Target, a DUF2185 domain-containing protein from Delftia: MNNHSNLKSLQKEKCILAGSPESYPDESLQIGIALQTRGKQPITGMRANPENGTAGWYIWAGDYSEDPDFFQPIHISHVPDVWPALMPYLALAPGYRFIIDDEGYEDIWHEPVITKK

Starting nanobody (VHH), numbered sequentially along the chain, as is the target: QVQLQESGGGLVQAGGSLRLSCAVSGIIFSLYAMYWYRQAPGKQRELVAIIRNTGGTYYADSAKGRFTISRDNTKNTVYLQMDNLKPEDTAVYYCNALRDLSSYWGQGTQVTVSS

Folding the sequences together gives this model.
């Protein structure tokens, strides 16, 4: 019972600290994760607008790559098992980004969403 | 045509200093985060430092306290000041520009630190 309450409290805290609206994604939605990069530092995430069954997140560690297969679609319900460090950040609203590492570095910021495509 | 051109590399004795520059053209530089990476022969490329378009910085453990990343948006240039250099800092240093999922790389500049 308290595990979900603790997670949402952590997610809310990140949103408050960053000045972000709270945007809790349905756990059945997918996010793009570069699973092969786990273990590298830092972890970088960015949230585009949710579309077509996604929560809009793209998250990797270390080097970013434009390889078309760089990101794998992962259901949010599986994220606690495969990369739990991401969970506190997933409620940051679209347009928010973060860089974090395993020594306490944390930078969260917003950039305006540019809708020209 | 996007171009990232590193300069400022060279041979330096241990304990010395170098300042790398990366001049950028073909993008709106002020919108991009800028990265420095390095790669020693036979090793994987590793991150050295990040400076965000808003000025926030990140340093890998190997660079903390010795290296300083900075940028000048009026000159479309990112810098890496490297002090107290050690032989293990010997590598090709690359600059990289990233905005969302769009990325551009320079060709690199050699830094060699002799004992």
């Amino acid at each position: 019972m308290n595990n979900h309450s603790n997670l949402k409290s952590l997610q809310k805290e990140k949103c408050i600290l960053a000045g972000s609206p709270e945007s809790y994604p349905d756990e059945s939605l997918q996010i793009g994760i570069a699973l092969q990069t786990r273990g590298k530092q830092p972890i970088t995430g960015m949230r585009a607008n949710p579309e077509n069954g996604t929560a809009g997140w793209y998250i990797w560690a270390g080097d970013y790559s434009e390889d078309p297969d760089f990101f794998q679609p992962i259901h949010i319900s599986h994220v606690p098992d495969v990369w739990p460090a991401l969970m506190p950040y997933l409620a940051l609203a679209p347009g928010y980004r973060f860089i974090i590492d395993d020594e306490g570095y944390e930078d969260i910021w917003h950039e305006p969403v540019i809708t020209k495509k | 045509q996007v171009q990232l051109q590193e300069s400022g590399g060279g041979l330096v004795q241990a304990g010395g200093s170098l300042r790398l520059s990366c001049a950028v053209s073909g993008i709106i530089f002020s919108l991009y985060a800028m990265y420095w990476y390095r790669q020693a022969p036979g090793k994987q490329r590793e991150l050295v430092a990040i400076i965000r378009n808003t000025g926030g910085t990140y340093y890998a453990d190997s660079a903390k306290g010795r290296f300083t990343i900075s940028r000048d948006n009026t000159k479309n240039t990112v810098y890496l000041q490297m002090d107290n250099l050690k032989p293990e800092d010997t590598a090709v240093y690359y600059c990289n520009a990233l905005r969302d999922l769009s990325s551009y790389w320079g060709q690199g500049t050699q830094v060699t630190v002799s004992s």

All structures and effects described here were predicted by a structural model and have not been verified by measurement.

## Variant 1: R52->D

R52, in the nanobody's CDR2, lay against target D107 and W109 and formed a salt bridge with D107. The predicted effect of R52->D on binding was strongly unfavorable. The model could not place the variant reliably. With nothing else changed, putting a negative charge where a positive one had faced D107 probably turned attraction into repulsion. The starting design remained the parent sequence, the best so far and the basis for the next swap.

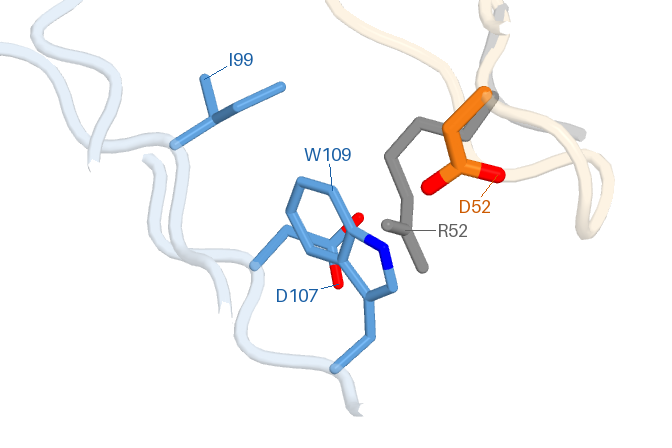
R52->D laid onto the parent's pose near target I99, D107 and W109, with the old side chain gray, the new one orange and target residues blue. Throughout, dashed lines are the polar contacts of just the one model drawn; the discussion ignores those that don't recur across predictions.

## Variant 2: D100->Y

D100, in CDR3, formed a salt bridge with R97 on a target strand. The computed result of D100->Y was much weaker binding, with no dependable docking position. Tyrosine is neutral and far larger than aspartate, so either the lost charge or the added bulk could have been responsible.

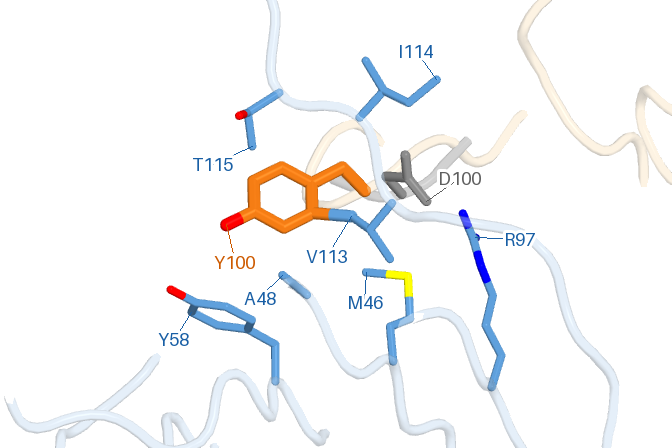
D100->Y with target M46, R97 and I114.

## Variant 3: Y58->H

The nanobody's Y58, in CDR2, rested against target P42, D101 and Y105 and hydrogen-bonded to D101. Predicted affinity after Y58->H turned out lower, and the arrangement of the complex became uncertain. Histidine can donate a hydrogen bond, but its shorter side chain may not have reached D101 while also covering the proline and tyrosine rings.

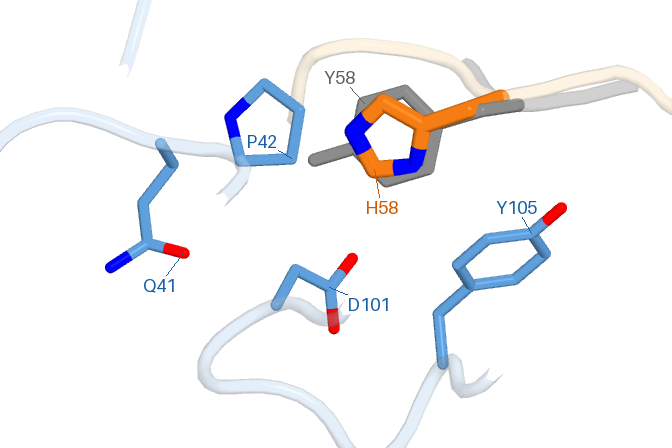
Y58->H with target Q41, P42, D101 and Y105.

## Variant 4: R52->Y, Y58->F, L101->I

In CDR2, R52 paired with target D107 and Y58 hydrogen-bonded to target D101. In CDR3, L101 nestled among target M46, Y58, Y64 and F71, with a backbone hydrogen bond to Y64. Predicted affinity fell far below that of the parent sequence, and no trustworthy complex emerged. The swaps removed a charge and a hydroxyl and reshaped a hydrophobic side chain, so the loss could not be assigned to any one.

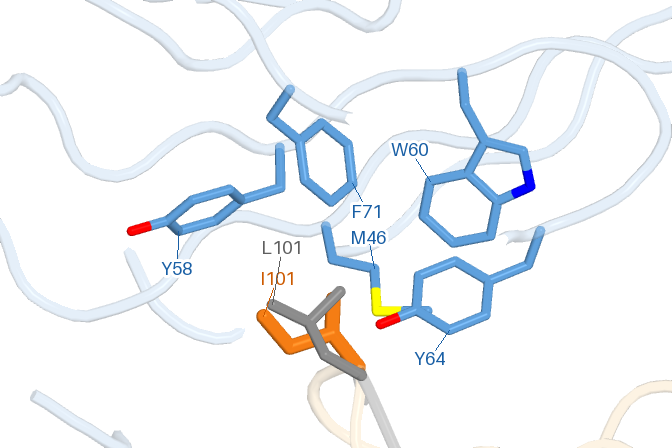
L101->I with target M46, Y58, W60, Y64 and F71.

## Variant 5: D100->R

This swap reversed the charge of the CDR3 aspartate that paired with target R97. Its modelled effect on binding was strongly unfavorable, and the nanobody's position was left unresolved. A long, positive side chain next to R97 would probably be both repelled and hard to accommodate.

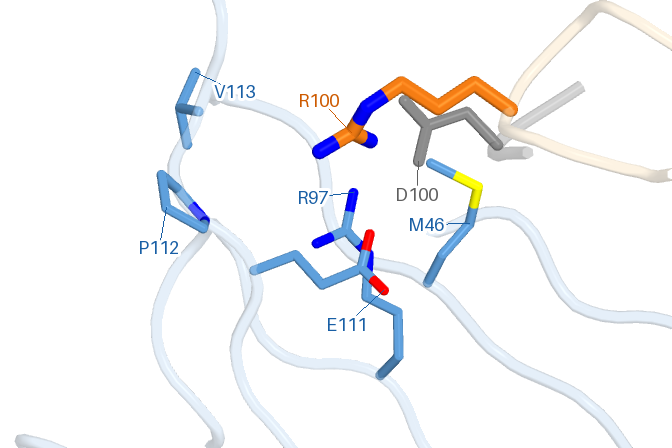
D100->R laid onto the parent's pose near target M46, R97 and E111.

## Variant 6: Y58->V, L98->W, D100->I

The nanobody's Y58 contacted target P42, D101 and Y105, while in CDR3 L98 leaned on target W60 and Y64 and D100 paired with target R97. The three swaps were computed to give much weaker binding, without a reliable pose. Valine and isoleucine could not keep the polar bonds, and tryptophan may have crowded the target's aromatic rings, but these effects could not be separated.

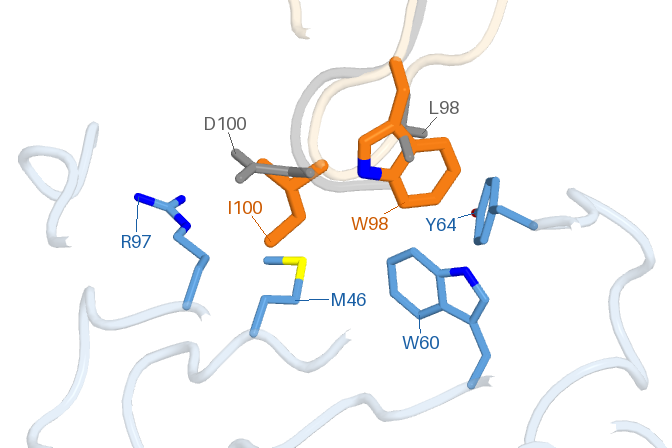
L98->W and D100->I laid onto the parent's pose near target M46, W60, Y64 and R97.

## Variant 7: Y58->I

Isoleucine replaced the CDR2 tyrosine that lay across target P42 and Y105 and bonded to target D101. Predicted affinity turned out much lower, and the model settled on no clear binding mode. Isoleucine is hydrophobic but has neither a flat ring nor a hydroxyl, suggesting that nonpolar bulk alone did not satisfy this site.

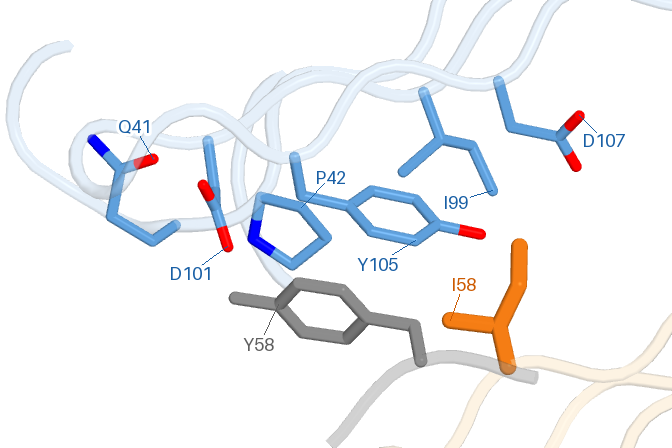
Y58->I with target P42, D101 and Y105.

## Variant 8: L101->Y

L101 of CDR3 sat in the hydrophobic patch formed by target M46, Y58, Y64 and F71. With L101->Y, predicted affinity dropped far below the parent's, and the docking was unreliable. Tyrosine's extra length and polar tip may have been a poor fit for a patch that leucine already filled.

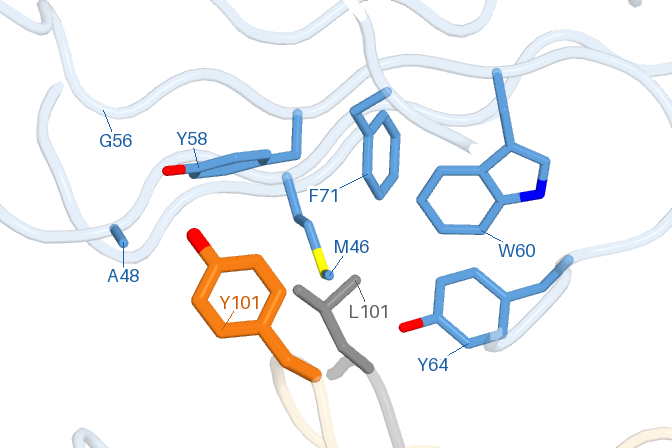
L101->Y with target M46, Y58, W60, Y64 and F71.

## Variant 9: Y58->F

This swap kept the CDR2 ring that contacted target P42 and Y105 and removed only the hydroxyl, the group able to hydrogen-bond to target D101. The predicted effect on binding was strongly unfavorable, and the complex was poorly defined. So small a change pointed to the bond with D101 as an important part of what tyrosine supplied.

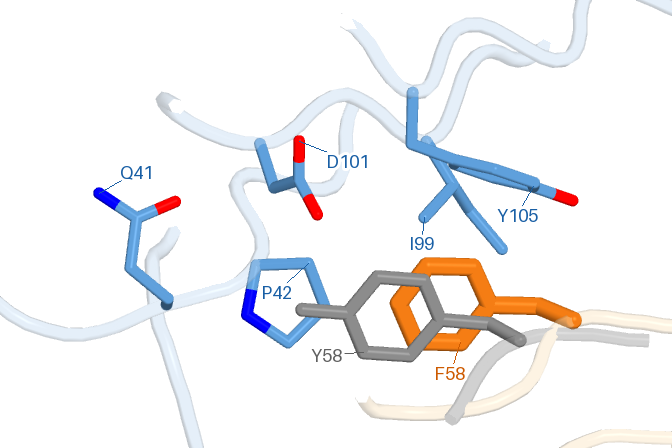
Y58->F with target P42, I99, D101 and Y105.

## Variant 10: N53->D, G56->Y, D100->N

In CDR2, N53 hydrogen-bonded to target E111 and G56 grazed target D107, while D100 in CDR3 paired with target R97. Computed binding was much weaker, and the variant could not be positioned with confidence. An acid facing E111, a large ring in place of glycine and a neutral partner for R97 were all plausible causes. The starting design was still the parent sequence.

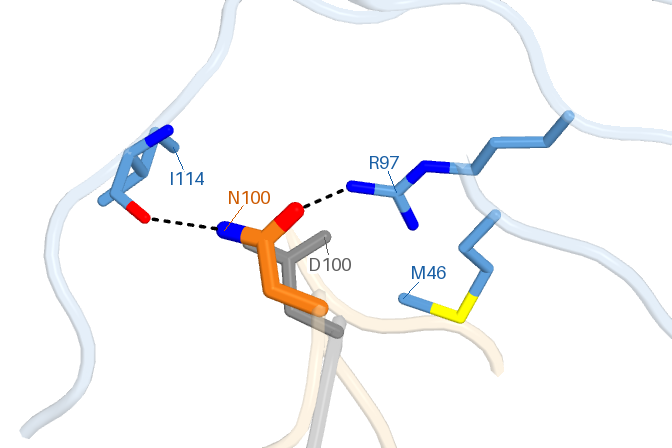
D100->N with target M46, R97 and I114.

## Variant 11: A33->I

A33, in CDR1, made no consistent contact with the target. Predicted affinity after A33->I turned out much higher. I33 reached W109 on a target strand, and R99 in CDR3 came to rest against target I114. The larger hydrophobic side chain probably filled space beside the tryptophan that alanine had left empty. This variant became the parent sequence.

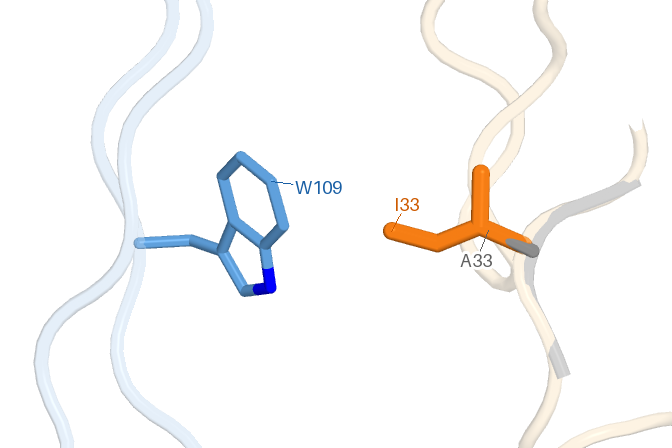
A33->I with target W109.

## Variant 12: Y32->A

The neighboring CDR1 residue, Y32, also had no lasting contact with the target. With Y32->A, predicted affinity improved over the parent sequence.

A32 made no steady contact either. Elsewhere, L98 gained contact with target M46, while R45 lost its salt bridge to target D63, R99 left target I114 and D100 left target M46. These shifts did not clearly explain the gain, though removing the ring may have let CDR3 settle differently. The new parent sequence carried A32 and I33.

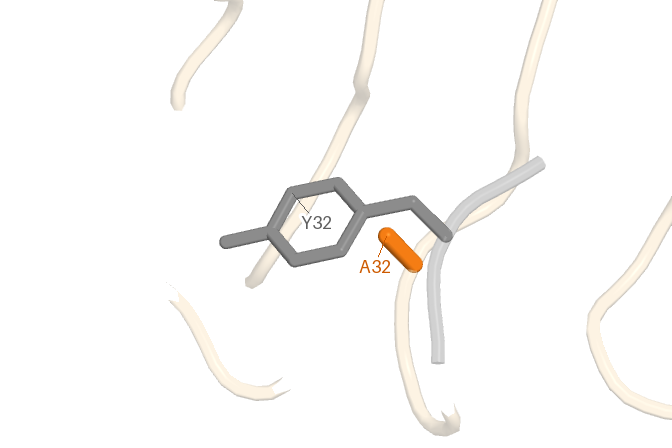
Y32->A, with no target residue close enough to be drawn.

## Variant 13: L31->N, I33->F, D100->E

In CDR1, L31 brushed target R97, E111 and P112, and I33 lay against target W109. In this parent, D100 of CDR3 only skimmed target I114 and K117. The modelled effect of the three swaps on binding was strongly unfavorable, and no convincing pose was found. Phenylalanine may have been too large for the space beside W109, but the other swaps could equally have contributed.

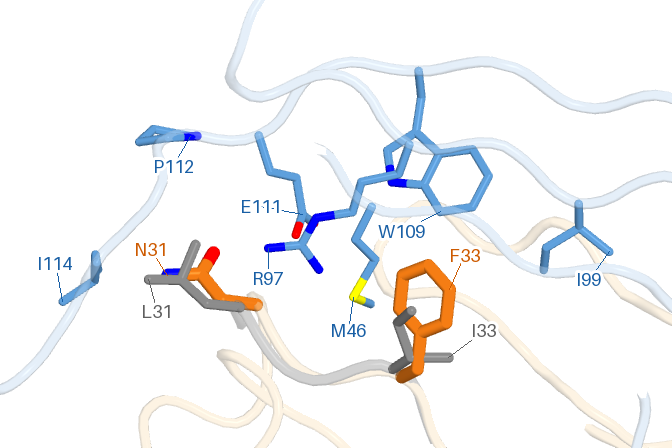
I33->F and L31->N with target R97, W109, E111 and P112.

## Variant 14: I33->V, L98->T, S103->H

I33 contacted target W109, and L98 contacted target M46, W60 and Y64. S103, in CDR3, lay along target Y64 and E66 with a backbone hydrogen bond to E66. Computed binding was much weaker, with the nanobody's placement in doubt. Shortening two hydrophobic side chains may have loosened the fit, or histidine may have crowded the target loop.

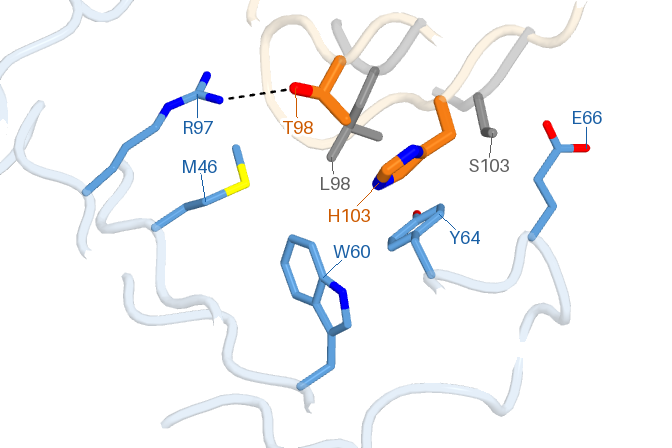
S103->H and L98->T with target M46, W60, Y64 and E66.

## Variant 15: R52->D

R52->D was repeated on the parent carrying A32 and I33, where R52 still touched target W109 and formed its salt bridge with target D107. Predicted affinity turned out much lower, again without a dependable pose. The CDR1 changes apparently did not compensate for an acid facing D107 when the rest of CDR2 stayed the same.

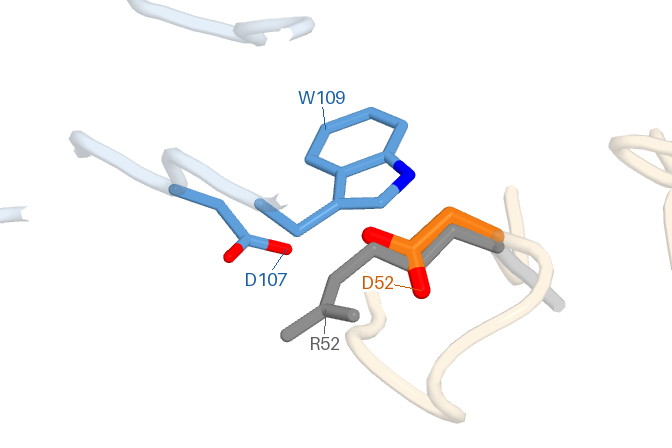
R52->D laid onto the parent's pose near target D107 and W109.

## Variant 16: G56->A, R99->A, S102->Y

G56 in CDR2 grazed target D107. In CDR3, R99 had no steady contact and S102 grazed target E66. Predicted affinity diminished relative to the parent sequence. The new side chains stayed just as peripheral, and salt bridges returned between R45 and target D63 and between D100 and target R97. The contacts therefore did not account for the loss.

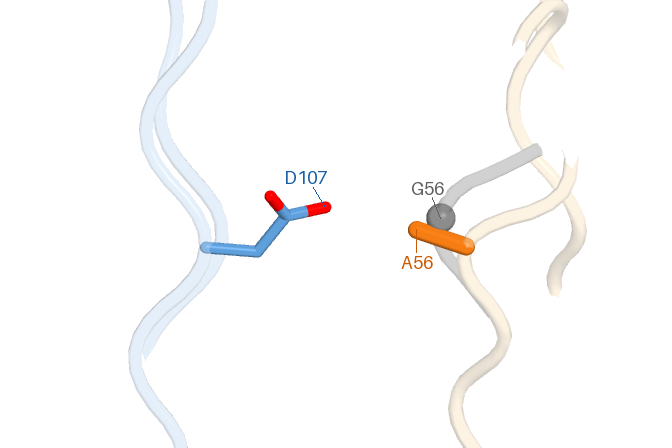
G56->A with target D107.

## Variant 17: L31->I, Y58->F, L101->F

L31 lightly touched target R97, E111 and P112, and the nanobody's Y58 hydrogen-bonded to target D101. L101 now sat against target Y58, W60 and Y64. The predicted effect on binding was unfavorable.

I31 only brushed target E111. F58 kept the ring contacts but lacked the hydrogen bond. F101 kept the backbone bond to target Y64 and the contact with target Y58, but traded target W60 and Y64 packing for M46 and K116. I50 gained target P42, while L98 lost target M46. The missing hydroxyl was a likely contributor, given variant 9, although the rearranged CDR3 may also have mattered.

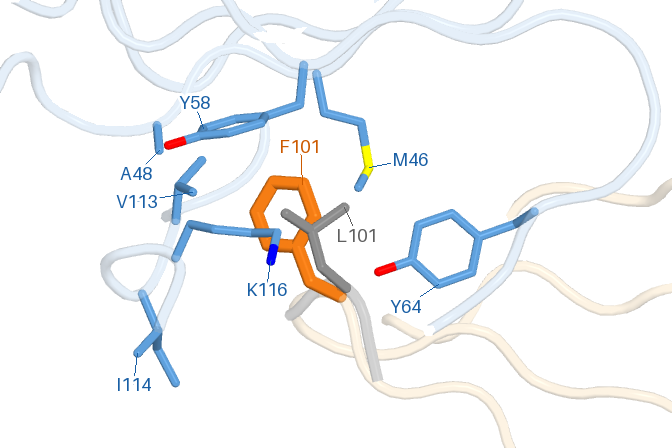
L101->F with target M46, Y58, Y64 and K116.

## Variant 18: R52->D, N53->S, R99->L

In CDR2, R52 paired with target D107 and touched target W109, and N53 now only skimmed target W109 and E111. R99 in CDR3 had no steady contact. The three swaps were computed to give tighter binding.

D52 stayed against target W109, despite sitting near the like charge of D107. S53 hydrogen-bonded to target W109 and E111, T54 gained contact with W109, and D100 regained its salt bridge to target R97. L99 made no stable contact. Because R52->D alone had twice been strongly unfavorable, the gain presumably depended on one or both accompanying swaps, perhaps because serine let CDR2 sit closer to W109. All three were carried into the new parent sequence.

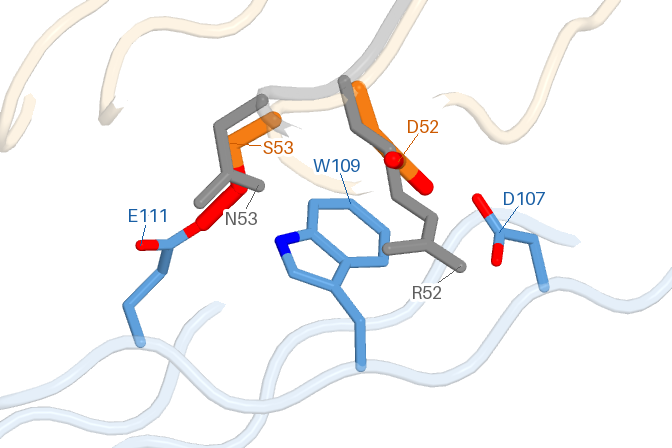
R52->D and N53->S with target D107, W109 and E111.

## Variant 19: Y35->F, S53->R, S102->R

Y35 in CDR1 grazed target W60, S53 hydrogen-bonded to target W109 and E111, and S102 grazed target E66. Predicted affinity after these swaps turned out much lower.

F35 had no steady contact, and R102 only brushed target Y64 and E66. R53 lay against target W109 and E111 but hydrogen-bonded instead to the backbone of target H110. L31 gained contact with target E111, and D100 lost its salt bridge to target R97. Losing serine's bonds may have outweighed the new contacts, though no swap was tested alone.

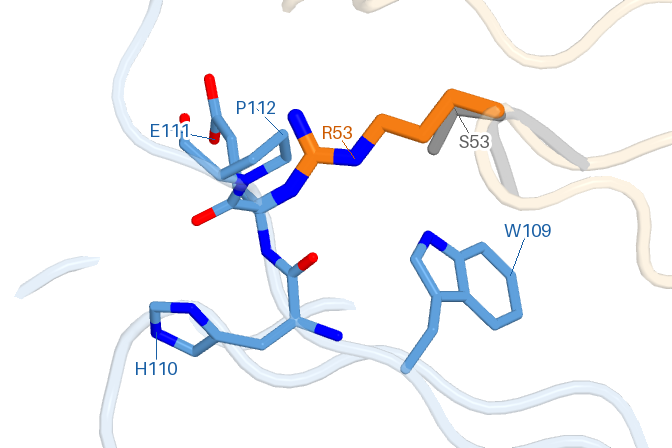
S53->R with target W109, H110, E111 and P112.

## What the predictions favor

The best design was variant 18, which carried Y32->A, A33->I, R52->D, N53->S and R99->L. It had a confidently modelled interface and was predicted to bind much more tightly than the starting nanobody.

Final sequence: QVQLQESGGGLVQAGGSLRLSCAVSGIIFSLAIMYWYRQAPGKQRELVAIIDSTGGTYYADSAKGRFTISRDNTKNTVYLQMDNLKPEDTAVYYCNALLDLSSYWGQGTQVTVSS

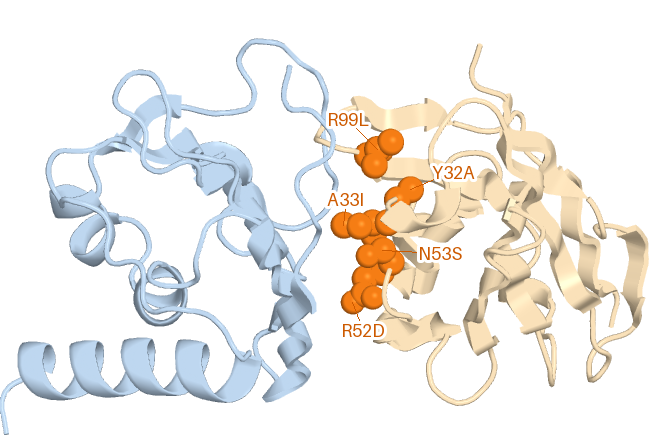
The final complex, with the target pale blue, the nanobody pale orange and side chains that differ from the start as orange spheres.

The predictions favored covering target W109 closely. Isoleucine at nanobody position 33, which finally touched target M46 as well, gave the largest gain from a single swap. A small polar serine at 53 bonded to target W109 and E111, with T54 alongside. Position 52 depended on context: arginine complemented target D107, and aspartate was favored only together with S53 and L99. Alanine was preferred to tyrosine at 32, away from the interface.

At nanobody position 58, the predictions favored tyrosine, with a ring for target P42 and Y105 and a hydroxyl for target D101. In CDR3, they favored leucines at 98 and 101 for the patch around target M46, Y58, W60 and Y64. They also favored aspartate at 100, although its salt bridge to target R97 was not present in every improved design. Backbone hydrogen bonds from T57, L101 and S103 to target Y105, Y64 and E66 supported the final interface, as did framework contacts from Y37 to target D63 and from K64 to target E103.

The swaps to avoid, on these predictions, were replacements of the nanobody's Y58 or D100, aromatic rings at 101, and an acid at 52 introduced on its own.